The target is a cytochrome c domain-containing protein from Hymenobacter: MLATATAGCFSNRQNEGATLYQNHCSSCHGEQGEGLRRLIPPVAASDYVARNRAALPCLIRRGMKGDVVVNGIHYNQVMPGHEDLTDSQITNLLNFVQRSWGNQNEPYTVREVSELLQPCHGSDGQ

The starting design is a 63-residue minibinder: RPPTEENLALRKKNVKKDSKMHTKELAKLKKQAEANPNANWSKEKVELIAEDLQKREKKVFSQ

Predicted structure:
């Protein structure tokens, strides 16, 4: 018996993304990305995460303020930033979200995420 | 690898930080509901959200 589950655990970047989500995001967005009523938007089956792919790395790093519409519902809650996550961790987190809970969106590379983070990193108090 | 004691400790720390943030936000929503009867937020809605957040927190701390 190969114990293939252990081999899958070694190289499964989906598991790292899931762990990052659970540790940093699930307290607000829920363990299944469901959000919370009209206070916190869902990331599950989210038209926002599909349509705003290029903006998500900055949103994770720096947070978000202001009015957004997710699946037709308005939210205006502050989302805190996660300045402590590396470019690689943000990539893994976003790839997990973009392929989870009904999302079927293109994955990121670390290089792409690093490039998308350049403008917000330079403008937010280095 | 299953959740470790270190991962659970991090989740508990983040839940406490988020709880402080949510407490402040819920207090603002409650004042808005009391001051403006036409607000999108009623006291009852704010209380339901507080209950749901407490359930999420208890789940983490019960592990």
């Amino acid at each position: 018996m190969l114990a293939t589950a252990t081999a899958g655990c070694f190289s499964n970047r989906q598991n790292e993304g899931a762990t990052l989500y659970q540790n940093h995001c699930s307290s607000c967005h829920g363990e299944q990305g469901e959000g919370l009523r009209r206070l916190i938007p869902p990331v599950a089956a989210s038209d926002y995460v599909a349509r705003n792919r290029a903006a998500l790395p900055c949103l994770i790093r720096r947070g978000m303020k202001g009015d957004v519409v997710v699946n037709g519902i308005h939210y205006n809650q502050v989302m805190p930033g996660h300045e402590d996550l590396t470019d690689s961790q943000i990539t893994n987190l976003l790839n997990f979200v973009q392929r989870s809970w009904g999302n079927q969106n293109e994955p990121y590379t670390v290089r792409e995420v690093s490039e998308l983070l350049q403008p917000c990193h330079g403008s937010d108090g280095q | 690898r299953p959740p470790t004691e270190e991962n659970l400790a991090l989740r508990k720390k983040n839940v406490k930080k988020d709880s402080k943030m949510h407490t402040k936000e819920l207090a603002k929503l409650k004042k808005q509901a009391e001051a403006n009867p036409n607000a999108n937020w009623s006291k009852e809605k704010v209380e339901l959200i507080a209950e749901d957040l407490q359930k999420r927190e208890k789940k983490v701390f019960s592990q």

All structures and binding outcomes here are computed predictions, not measurements.

In what direction, if any, would the binder substitutions E25→A and L48→F move predicted binding? Downward. Helix 1 loses a charge and helix 2 gains an aromatic ring. Neither this design nor the start is placed reliably on the target, so contacts cannot explain the drop. The start remains the working design.

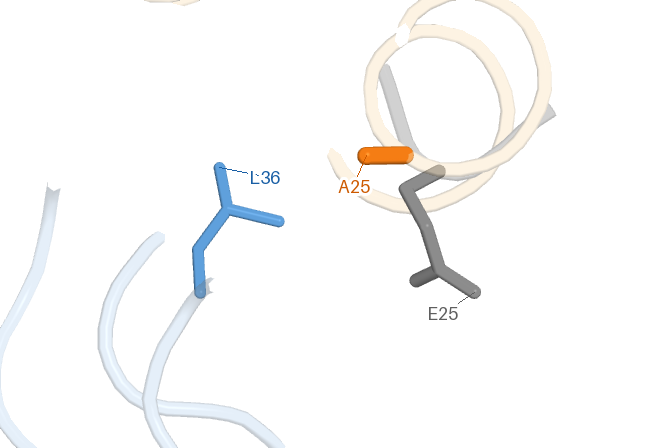
E25→A near target L36, with the old binder laid onto the new pose, the old side chain gray, the new one orange and the target blue. Each close-up shows one of several predicted models, with close polar atoms joined by dashes; only those that persist from model to model count as bonds in the text.

What verdict describes the predicted effect of R56→M on binding? Decline. A positive side chain in helix 2 turns hydrophobic, but the binder still has no dependable placement to tell us why that hurts.

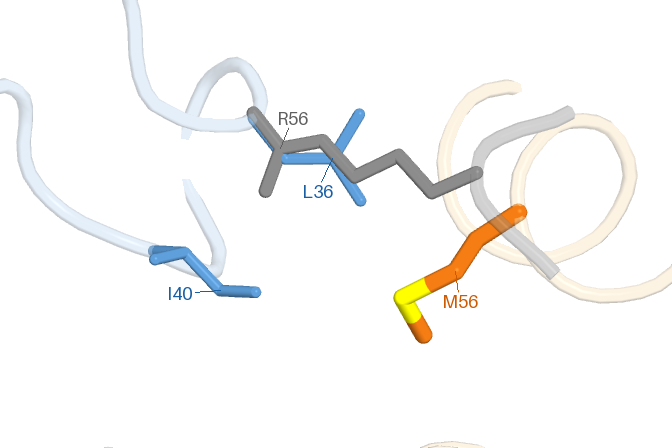
R56→M near target L36 and I40, with the old binder laid onto the new pose.

Suppose you are considering the D18→G design: is it predicted to bind better or worse than the working design? Worse. Flexible glycine may loosen helix 1, though there are no trustworthy contacts to check that against.

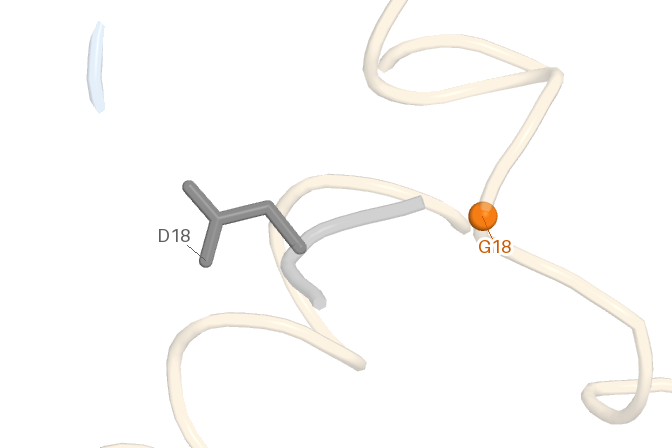
D18→G, with the old binder laid onto the new pose and no target residue close enough to draw.

Is W41→Y likely to strengthen binding? No, it is predicted to be about neutral. One aromatic residue replaces another in the binder's loop, the docking stays uncertain, and the working design keeps W41.

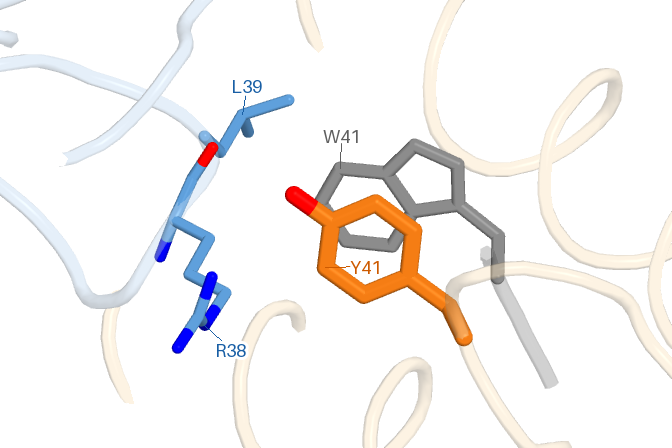
W41→Y beside target R38 and L39.

Is the interaction likely to be reinforced by K59→I? No, it is predicted to be undermined. Helix 2 trades a charge for a branched hydrophobic group, and without a settled pose the cause is unclear.

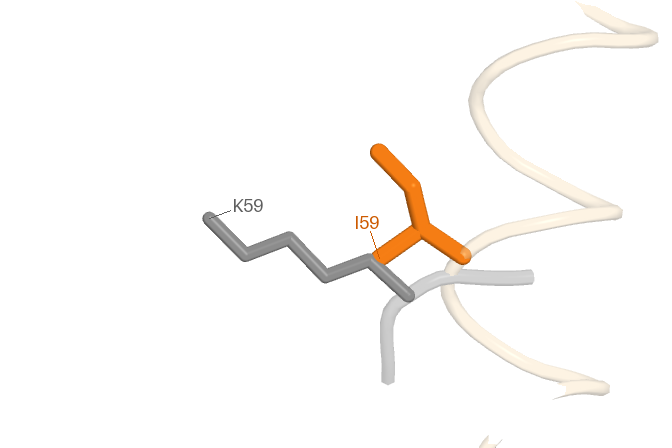
K59→I, with the old binder laid onto the new pose and no target residue within drawing range.

Which way, if any, would V15→R, D18→E and L48→P move predicted binding? Downward. The first two alter helix 1, while the proline could disrupt helix 2. No reliable contacts help us divide the blame.

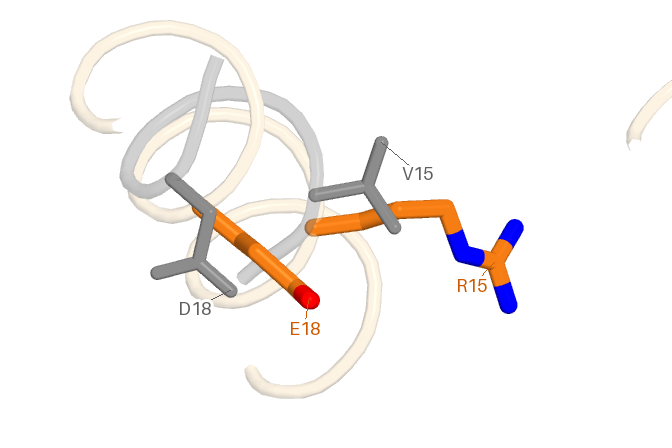
D18→E and V15→R, with the old binder laid onto the new pose and no target residue near enough to show.

What is the computed consequence of L8→K with L48→E? Decline. Each helix exchanges a leucine for a charged residue. The interface remains unresolved and offers no explanation, and the start is still the working design.

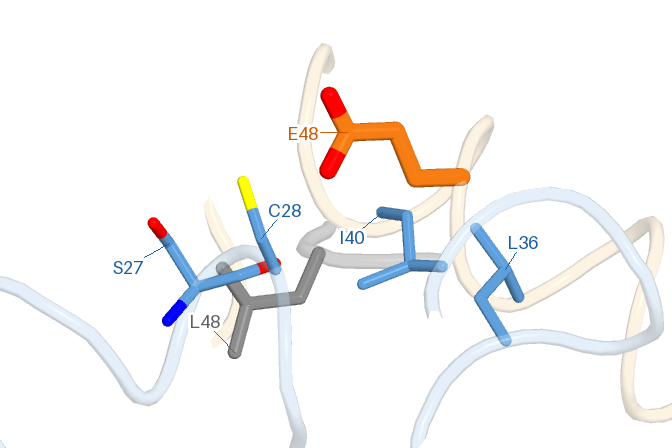
L48→E near target S27, C28, L36 and I40, with the old binder laid onto the new pose.

Would a design with D18→F, L29→H and N40→K be expected to bind better or worse? Better, and all three substitutions enter the working design. The binder now takes a definite position, with its F18, in helix 1, resting against target S27, C28 and P80. A ring probably suits this uncharged patch better than a carboxylate. Binder H29 in helix 1 and K40 in the loop make no consistent target contact, though the gain cannot be assigned to any single substitution.

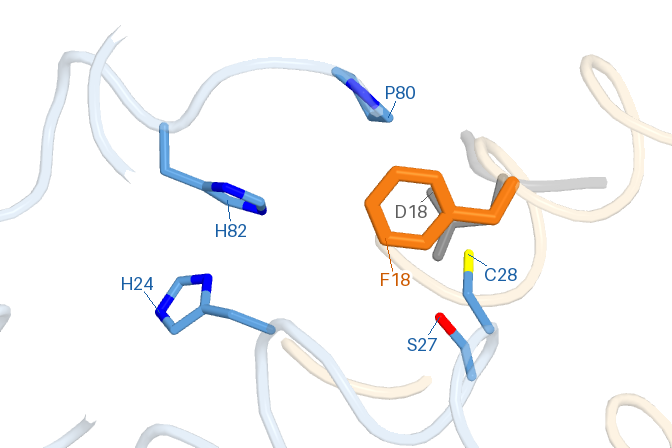
D18→F among target H24, S27, C28, P80 and H82.

Is F18→L likely to tighten binding? No, predicted binding is far weaker. Without the ring against target S27, C28 and P80, the binder loses its defined placement. Leucine is hydrophobic too, so phenylalanine's size and flat shape seem to matter.

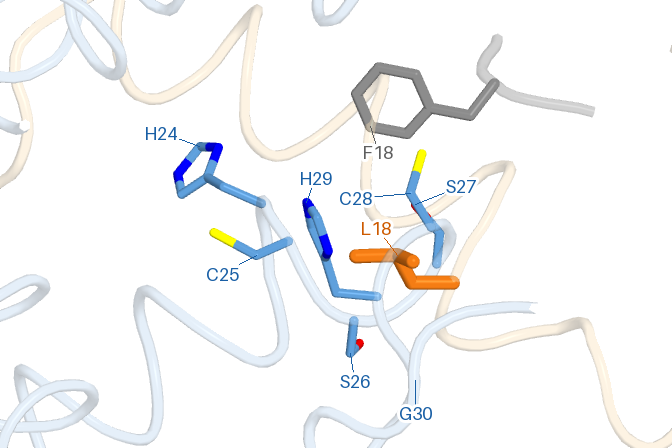
F18→L near target H24 through G30, with the variant laid onto the earlier pose.

Would L48→I, D52→L and R56→P reinforce the modelled interaction? No, they undermine it severely. In the working design's helix 2, L48 leans on target R37, while D52 forms a salt bridge with that arginine and touches target L36. Binder R56 hydrogen-bonds to the backbone of target C28 and G35, pairs with target E34 and also touches L36. The variant has no credible pose, plausibly because it removes charge pairs and puts proline in a helix.

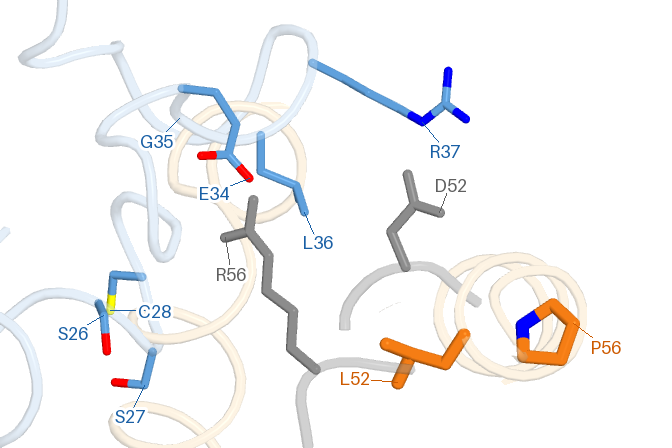
R56→P and D52→L near target C28, E34, G35, L36 and R37, with the variant laid onto the earlier pose.

In what direction, if any, would H22→I shift predicted binding? Sharply upward, and I22 joins the working design. In helix 1, H22 lies against target L39, I40 and Q77 and hydrogen-bonds to Q77, whereas I22 touches only L39. Elsewhere, binder F18 gains contact with target L36 as binder D52, L53 and R56 lose it, and R56 adds a hydrogen bond to the backbone of target S27. A nonpolar side chain may suit target L39 better and let the binder settle differently.

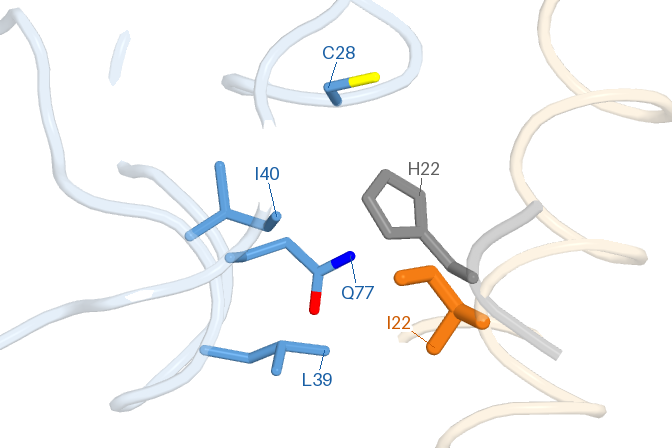
H22→I beside target C28, L39, I40 and Q77.

What word sums up the predicted effect of N14→K? Decline, and a steep one. N14, in helix 1, hydrogen-bonds to the backbone of target N23. Lysine only grazes target N23, H24, S27 and H82, and binder I49 loses contact with target L39. The short amide apparently fits where a long, charged side chain does not.

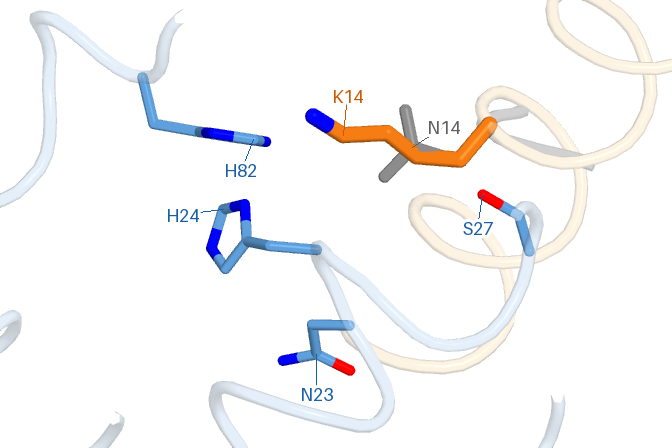
N14→K near target N23, H24, S27 and H82.

If you ordered the design with N7→L, F18→Y and R56→K, should you expect better or worse binding? Far worse, with no reliable docking predicted. In the working design, N7 in helix 1 hydrogen-bonds to target N23, and F18 nestles among target S27, C28, L36 and I40. Binder R56 engages target E34 and the nearby backbone. Leucine's side chain cannot hydrogen-bond, tyrosine brings a hydroxyl to a largely nonpolar patch, and lysine lacks arginine's broad hydrogen-bonding head. Any of these could contribute.

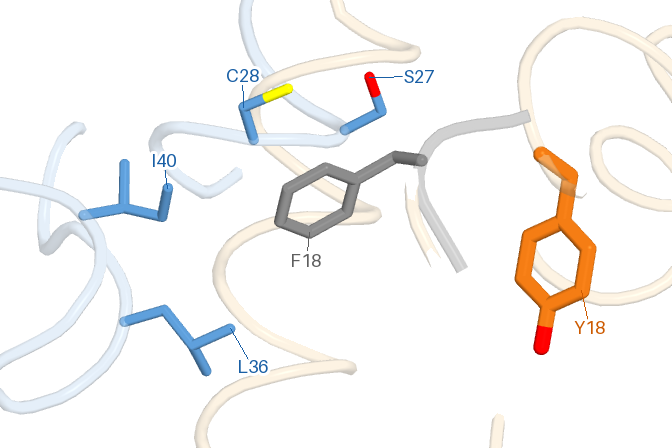
F18→Y among target S27, C28, L36 and I40, with the variant laid onto the earlier pose.

Are N14→R, L48→I and R56→K likely to strengthen binding? No, predicted binding falls a long way and the pose becomes uncertain. The substitutions affect binder N14's bond to target N23, binder L48's packing against target R37, and binder R56's hold on target S27, C28, E34 and G35. Keeping the charge at binder position 56 may not be enough, but this design does not test lysine alone.

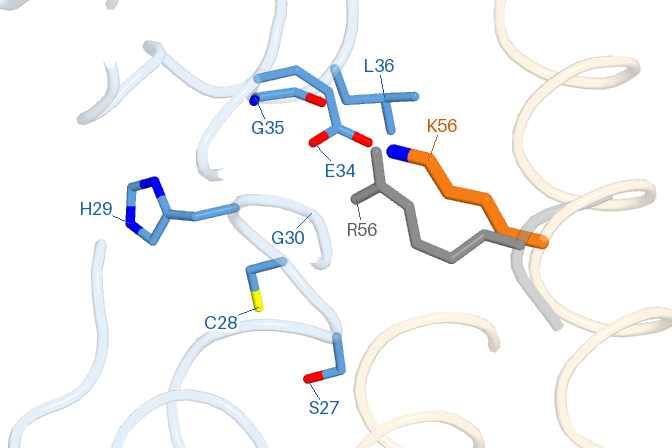
R56→K near target S27, C28, E34 and G35, with the variant laid onto the earlier pose.

Is the interaction likely to be reinforced by R11→L and D52→Y? No, it is predicted to be badly undermined. R11, in helix 1, lies along target Q22 and hydrogen-bonds to target N23, while binder D52 pairs with target R37. Losing polar links on both helices may be why the variant finds no convincing position.

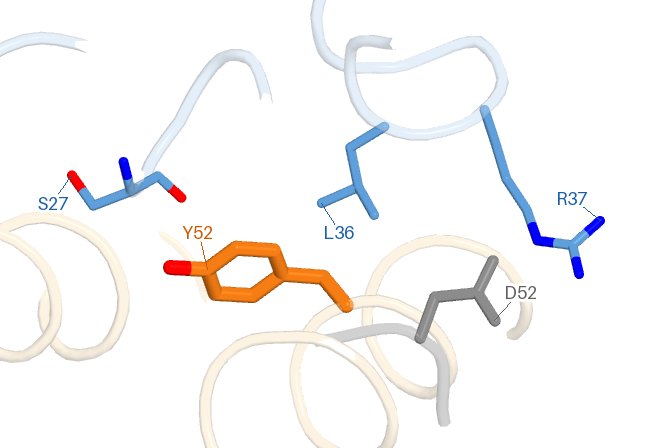
D52→Y near target S27, L36 and R37, with the variant laid onto the earlier pose.

Which way, if any, would N7→D and K45→E move computed binding? Upward, and both are carried forward. Binder D7 keeps the contacts with target N23, adding a hydrogen bond to target Q14 and a salt bridge with target R13. In helix 2, K45 has no lasting target partner, whereas E45 pairs with target R38. Both acids appear to complement the target's arginines, although their separate contributions are unknown.

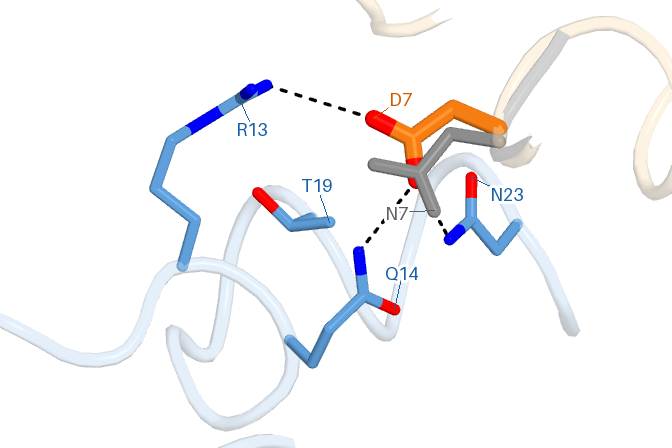
N7→D beside target R13, Q14, T19 and N23.

What is the predicted consequence of W41→F? Improvement, and the working design takes it on. Either loop residue sits against target R38 and L39, but with F41 the neighboring binder K40 gains a hydrogen bond to target N76. The smaller ring may let the loop fit more closely.

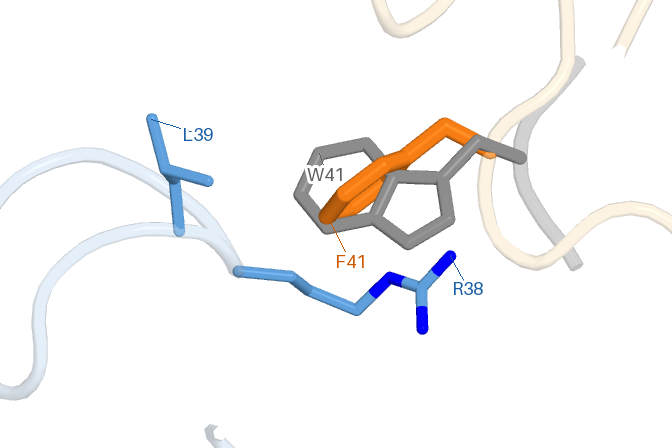
W41→F beside target R38 and L39.

The best design overall carries N7→D, D18→F, H22→I, L29→H, N40→K, W41→F and K45→E, and is predicted to bind far better than the start, with a confidently modelled interface: RPPTEEDLALRKKNVKKFSKMITKELAKHKKQAEANPNAKFSKEEVELIAEDLQKREKKVFSQ

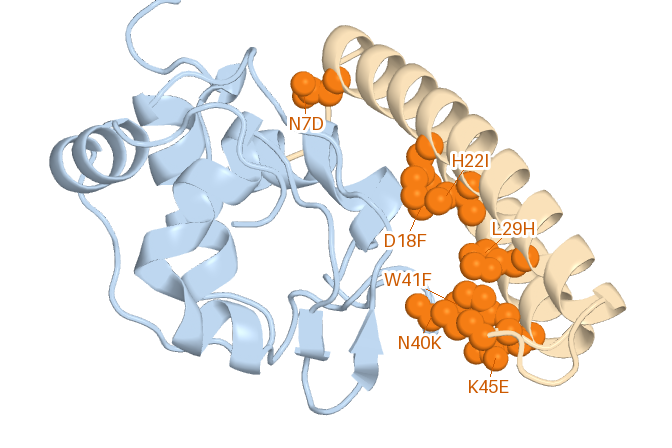
The final complex, with the target pale blue, the binder pale orange and side chains that differ from the start as orange spheres.

The predictions favor a hydrophobic center: binder F18 against target S27, C28, L36 and I40, with binder I22, F41 and I49 gathered around target L39. Around it they favor matched charges, pairing binder E45, D52, R56 and K59 with target R38, R37, E34 and E31, respectively, while binder L48 rests on target R37. Hydrogen bonds complete the interface, from binder D7, R11 and N14 to target N23, and from binder R56 to the target's backbone.

On the binder, the predictions argue most clearly against leucine at position 18 and lysine at 14, and they prefer isoleucine to histidine at 22. Evidence from combined substitutions, which is less direct, also discourages prolines in helix 2 and replacing R11, D52 or R56.